Q: The target is a DinB-like domain-containing protein from Paenibacillus: METIESKEQLLEQFSEWISYVKKLEGYGEDVWNEEIAEGKWSLRELVSHMMLWDKYFFETAIEKIYKEETLTLQHQDFNEFNDKAMEYGKKTSIRQLIDQTIDYREQIIQHIRKLPEESYLASYGAEEPFRLPQYLKDFIWHDQGHMSQLDHFIQRHSH

The starting design is an 87-residue minibinder: MSKEEEAELLKRVIEALKRFLKAIREGDVEGRARIKEEVKALAKEYFEKYGEPQLGFLVLALYLGSDEKTAEDWLKIVKKIRRRVRQ

Where do they meet?

A: The binder's second, third and fourth helices face a target surface rich in aromatics, including Trp53, Phe78, Tyr135 and Trp141, alongside acidic Glu127, Glu128 and Asp138. The structures, and the verdicts on whether binding rises, falls or holds, come from computation rather than measurement. Each step makes substitutions in the parent, the best design so far.

Q: Step one makes K44E, E52D and L64K. Binder Lys44 pairs with target Asp138 and rests on Trp141, binder Glu52 pairs with target Lys40, and binder Leu64 touches target Trp53, Tyr56, Gln76 and Phe78. What happens?

A: Computed binding goes down sharply, and no reliable pose emerges. Putting an acid beside target Asp138 is a plausible cause, though the substitutions cannot be separated.

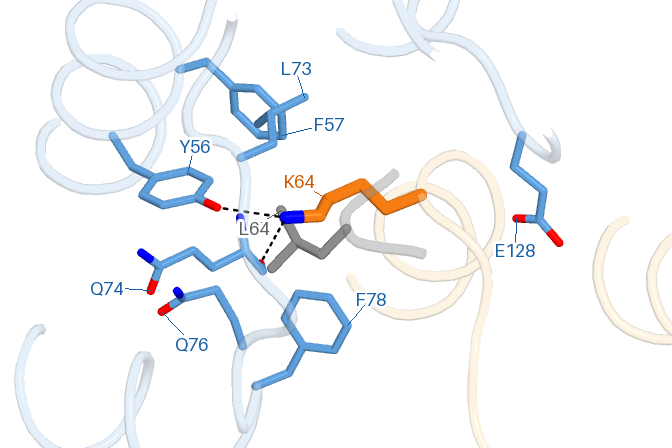
L64K near target Tyr56, Phe57 and Phe78, with the old side chain gray, the new one orange and target residues blue. The close-ups each come from a single predicted structure, whose polar contacts are dashed; the text goes by what most predictions agree on, which may be fewer bonds.

Q: What about V59Y, L60F and G65N? Binder Val59 lies against target Trp141 and binder Leu60 against target Phe139 and His142, while binder Gly65 grazes target Glu128.

A: That is a large predicted loss. The tyrosine hydrogen-bonds to target Asp138, the phenylalanine also reaches it, and the asparagine meets target His75. However, the binder's salt bridges from Arg32 to target Glu127 and from Lys44 to target Asp138 disappear, perhaps displaced by the added bulk.

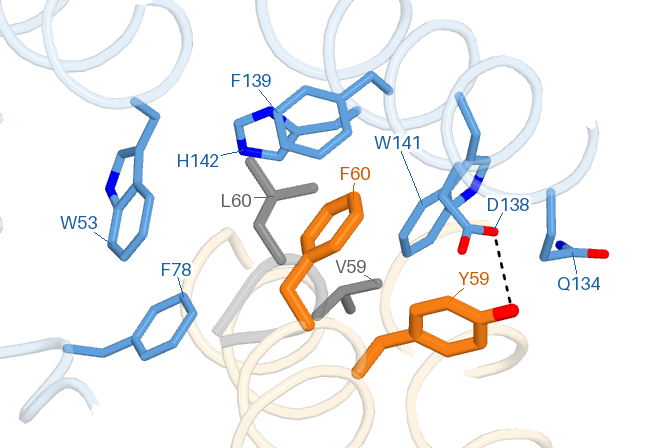
L60F and V59Y beside target Asp138, Phe139, Trp141 and His142.

Q: And L64A alone, at the leucine touching target Trp53, Tyr56, Gln76 and Phe78?

A: Computed binding holds about steady. Alanine keeps only target Tyr56, suggesting that the leucine's other contacts contribute little in this parent.

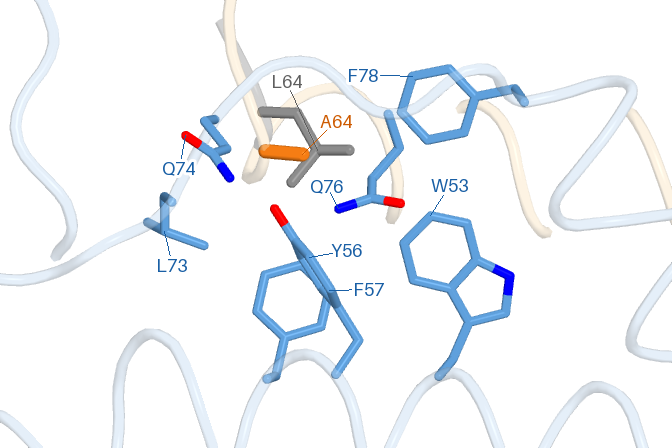
L64A among target Trp53, Tyr56, Gln76 and Phe78.

Q: Step four combines E6R, K44D and L60I. Binder Glu6 skims target Lys40, binder Lys44 meets target Asp138 and Trp141, and binder Leu60 contacts target Phe139 and His142.

A: The predicted loss is large, with no dependable placement of the binder. Again an acid replaces the lysine facing target Asp138, so repulsion is a suspect, but the other substitutions may contribute.

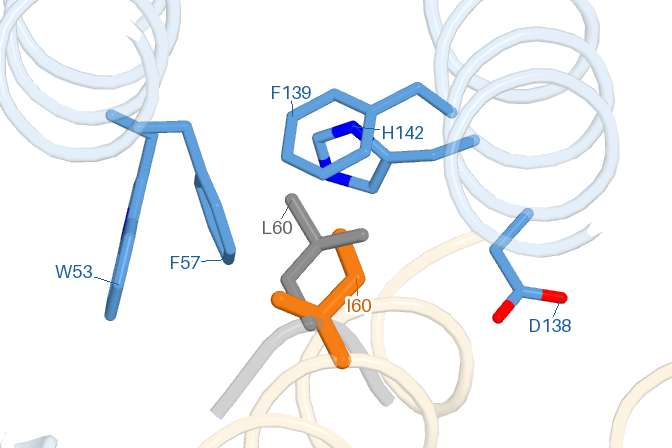
L60I near target Trp53, Phe139 and His142.

Q: How does L60W fare by itself, replacing the leucine against target Phe139 and His142?

A: Computed binding goes down. Tryptophan keeps both neighbors and reaches target Trp53, which binder Ala61 stops touching. Despite new contacts elsewhere, the ring may be too bulky to seat well.

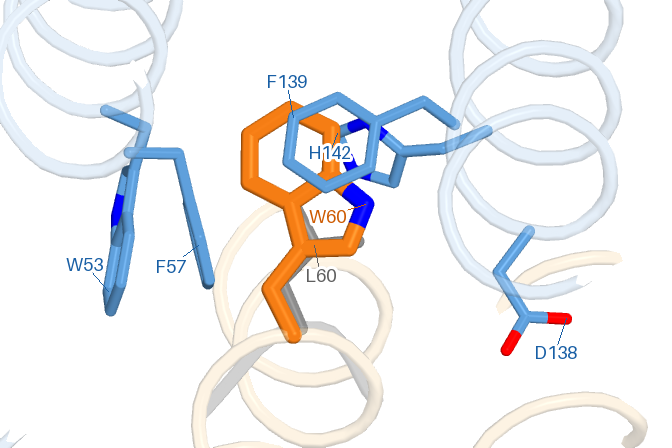
L60W with target Trp53, Phe139 and His142.

Q: Step six brings K40R, L60F and K69Q. Binder Lys40 pairs with target Asp138, binder Leu60 sits against target Phe139 and His142, and binder Lys69 leans on target His75.

A: A large predicted loss follows. The new residues keep those partners, and phenylalanine adds target Asp138, but binder Phe57 loses target Leu46 and binder Ala61 loses target Trp53. Crowding at binder position 60 would fit the tryptophan result, though it is not isolated here.

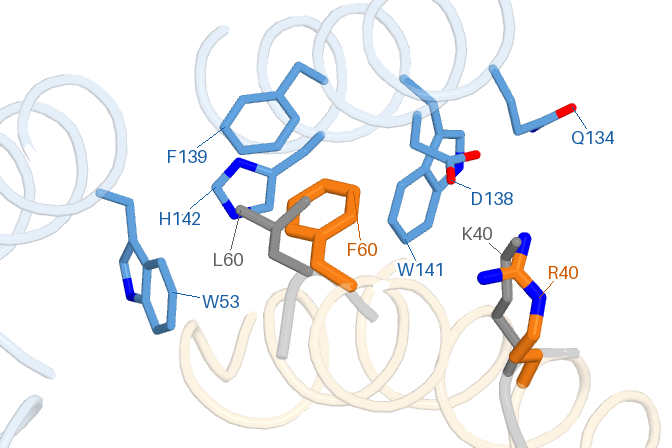
L60F and K40R around target Asp138, Phe139 and His142.

Q: What of R32E, E52K and W74Y? Binder Arg32 bridges to target Glu127 and Glu128, binder Glu52 pairs with target Lys40, and binder Trp74 touches target Phe78.

A: Computed binding drops steeply, leaving no trustworthy pose. Both charge reversals would turn attraction into repulsion, a likely reason, while the tyrosine's effect is unknown.

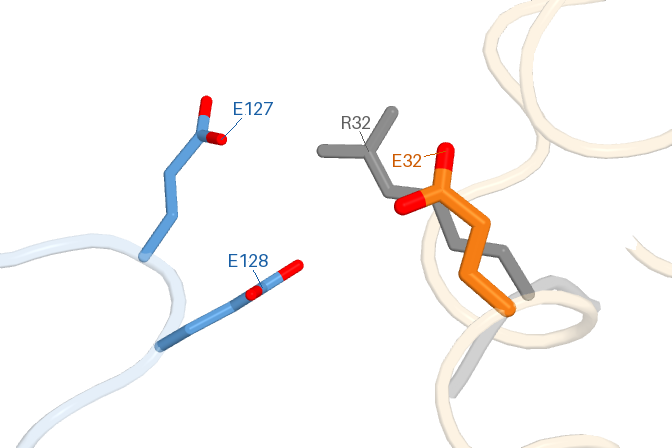
R32E, laid onto the parent's pose, beside target Glu127 and Glu128.

Q: Step eight is Y63S. Binder Tyr63 contacts target Phe57, Phe130 and Tyr135, and hydrogen-bonds to target Asp138 and the backbone of Gln134.

A: It gives a large predicted gain and becomes the parent. Serine retains the hydrogen bond to target Asp138 and still touches Tyr135. Binder Leu60 now reaches target Trp53 and Asp138, and binder Leu64 shifts toward target Phe130 and Tyr135. Removing the ring probably lets this helix settle better.

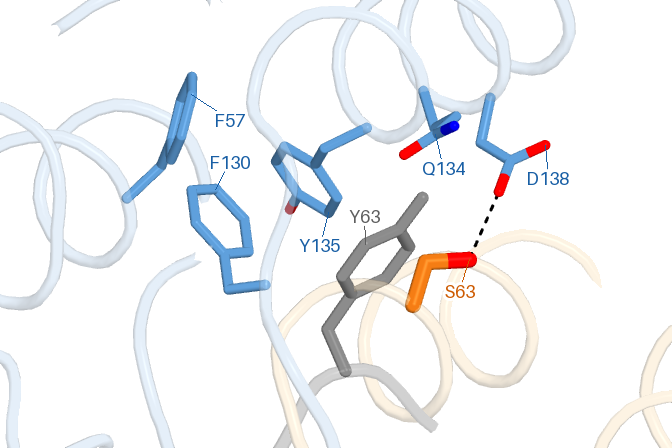
Y63S beside target Phe130, Tyr135 and Asp138.

Q: Then come Q54A, D67E and I77A. Binder Gln54 touches target Trp41 and hydrogen-bonds to Asn82, binder Asp67 brushes target His75, and binder Ile77 rests on target Phe78 and Asn79.

A: Computed binding goes down a long way. The alanines only graze target Asn79, the glutamate approaches like-charged target Glu128, and binder Lys40 and Lys44 lose their bridges to target Asp138. Lost packing and repulsion could both matter.

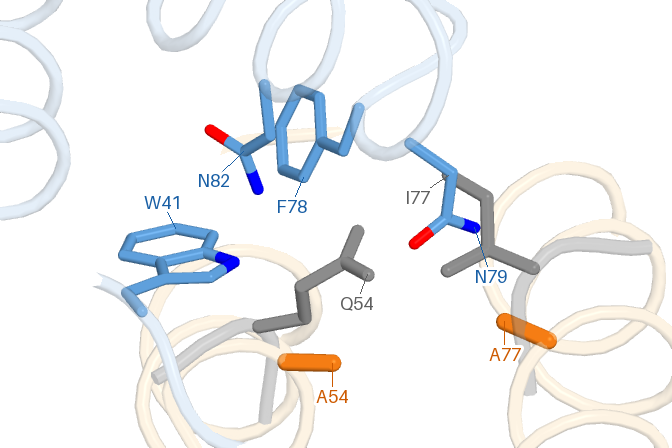
I77A and Q54A near target Trp41, Phe78, Asn79 and Asn82.

Q: And K36R, K40R and K44E? Binder Lys36 pairs with target Glu128, while binder Lys40 and Lys44 pair with target Asp138, the latter also touching Trp141.

A: The result is a large predicted loss without a credible pose. The arginines preserve positive charge, so suspicion falls mainly on the acid facing target Asp138.

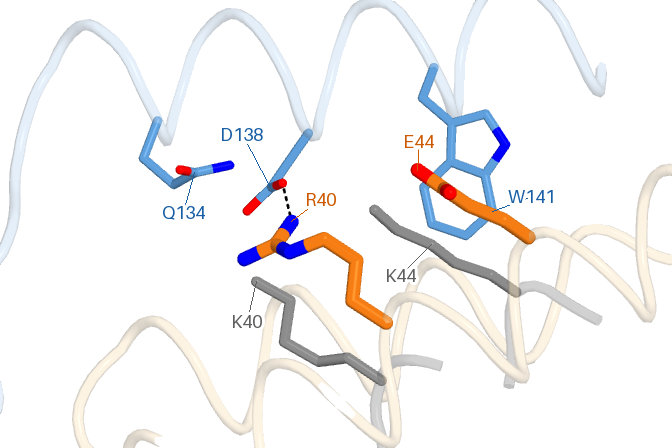
K44E and K40R near target Asp138 and Trp141.

Q: Step eleven makes L64R, S66A and D73M. Binder Leu64 now touches target Tyr56, Phe57, Leu73, Phe130 and Tyr135. Binder Ser66 hydrogen-bonds to target Glu128, and binder Asp73 bonds to the backbone of target Phe78, close to Asp77.

A: Computed binding goes up, and all three substitutions carry forward. Arginine lies against target Tyr56, Phe130 and Tyr135 and hydrogen-bonds to the backbone of Thr60. Alanine holds target Glu128 through a backbone hydrogen bond, and methionine packs against target Asp77 and Phe78. The arginine's reach and relief of acid-to-acid repulsion may both help, but the credit cannot be divided.

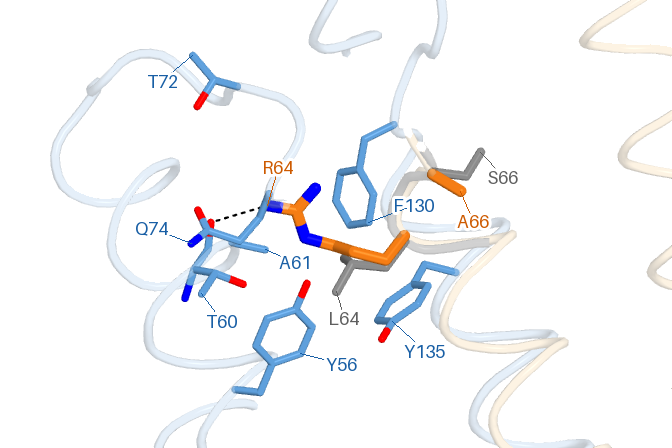
L64R and S66A with target Tyr56, Thr60, Phe130 and Tyr135.

Q: What does R64V do, replacing the arginine that contacts target Tyr56, Thr60, Phe130 and Tyr135?

A: It brings a large predicted loss. Valine touches only target Phe57, apparently too short to reach the arginine's partners and unable to supply its hydrogen bond. Alanine was tolerated in the starting design, so this position's value may depend on its surroundings, or valine's branching may fit poorly.

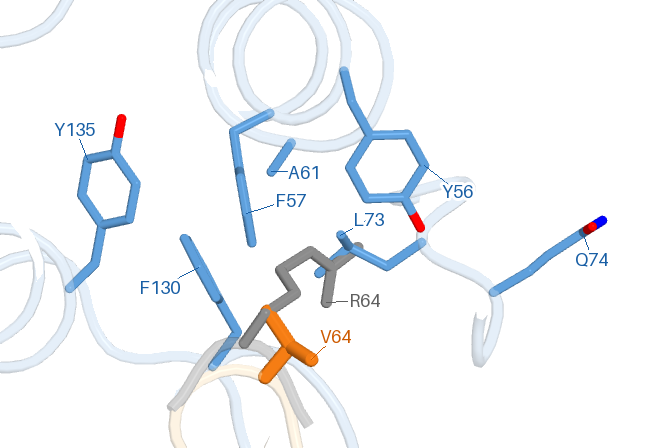
R64V near target Tyr56, Phe57, Phe130 and Tyr135.

Q: How about E48H, Y50M and L60I? Binder Glu48 hydrogen-bonds to target Trp141, binder Tyr50 grazes target Lys40, and binder Leu60 contacts target Trp53, Asp138, Phe139 and His142.

A: Computed binding falls substantially. Histidine finds no lasting partner, methionine remains marginal, and isoleucine loses target Trp53 and Asp138. The missing hydrogen bond and isoleucine's different shape are both candidates.

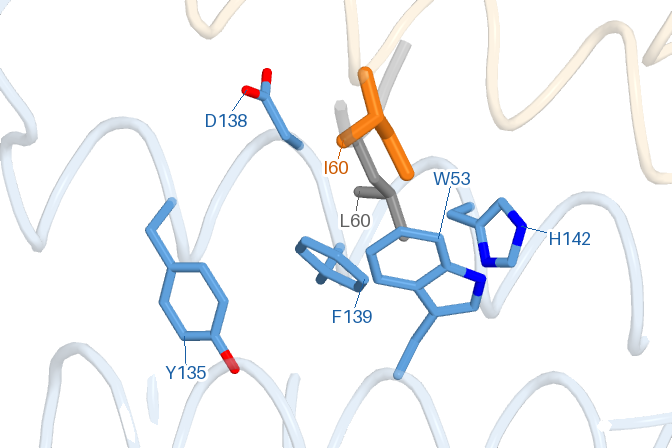
L60I among target Trp53, Asp138, Phe139 and His142.

Q: Step fourteen is R32K, at the arginine bridging to target Glu127 and Glu128.

A: The predicted loss is large. Lysine still touches target Glu128 but forms neither salt bridge, and binder Ser63 loses its packing against target Tyr135 and Asp138. Charge alone seems insufficient, since arginine's longer, forked tip can span both acids.

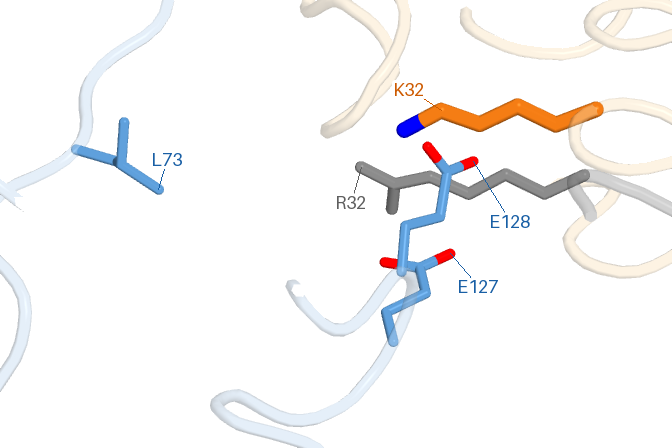
R32K beside target Glu127 and Glu128.

Q: What about E52D, R64V and A66W? Binder Glu52 pairs with target Lys40, binder Arg64 meets target Tyr56, Thr60, Phe130 and Tyr135, and binder Ala66 makes a backbone hydrogen bond with target Glu128.

A: Computed binding goes down heavily. The shorter aspartate loses its salt bridge, valine touches only target Phe57 and Leu73, and tryptophan merely keeps the backbone bond. R64V alone already gives a large predicted loss, so the others' effects are unclear.

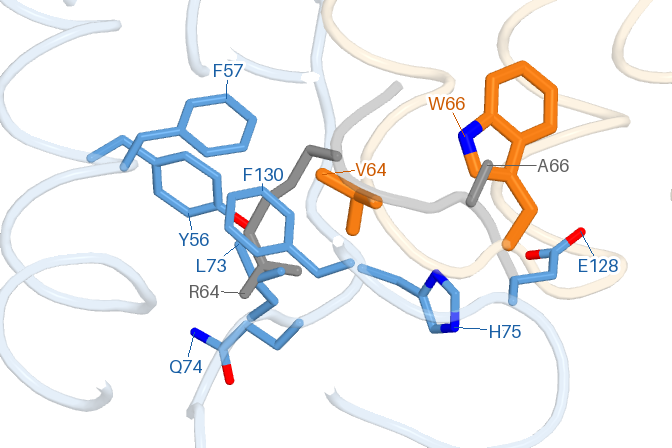
R64V and A66W near target Tyr56, Phe57, Leu73 and Glu128.

Q: And K44M, where the lysine pairs with target Asp138 and lies on Trp141?

A: A large predicted loss results. Methionine still touches target Trp141 but cannot form the salt bridge, and binder Lys36 also loses its bridge to target Glu128. Together with the acidic variants, this suggests that positive charge matters here.

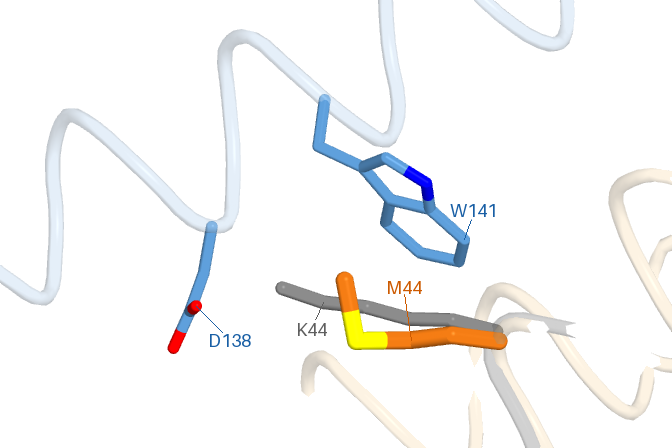
K44M beside target Asp138 and Trp141.

Q: Which design comes out best?

A: The one from step eleven, carrying Y63S, L64R, S66A and D73M, with a confidently modelled interface and a large predicted gain over the start: MSKEEEAELLKRVIEALKRFLKAIREGDVEGRARIKEEVKALAKEYFEKYGEPQLGFLVLALSRGADEKTAEMWLKIVKKIRRRVRQ

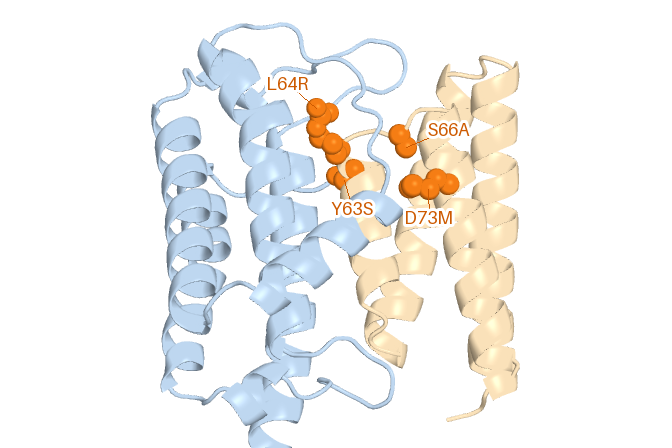
The final complex, with the target pale blue, the binder pale orange and the side chains that differ from the start as orange spheres.

Q: What does this target want from a binder?

A: The predictions favor positive charge facing its acids, especially binder Arg32 at target Glu127 and Glu128, and binder Lys44 at target Asp138. On the binder's third helix, they favor leucine at 60, a small serine at 63 and a long arginine at 64 that reaches the target's aromatic rings and Thr60 backbone.

Binder Ala66 and Met73 belong to the best design but are never tested singly. Binder Phe47, near target Trp141, and binder Phe57, near target Trp41 and Trp53, supply aromatic packing but are never varied.

On the binder, the predictions argue against lysine at 32, methionine at 44, tryptophan at 60, tyrosine at 63 and valine at 64. Less directly, they discourage phenylalanine or isoleucine at 60, and acids facing the target's acids.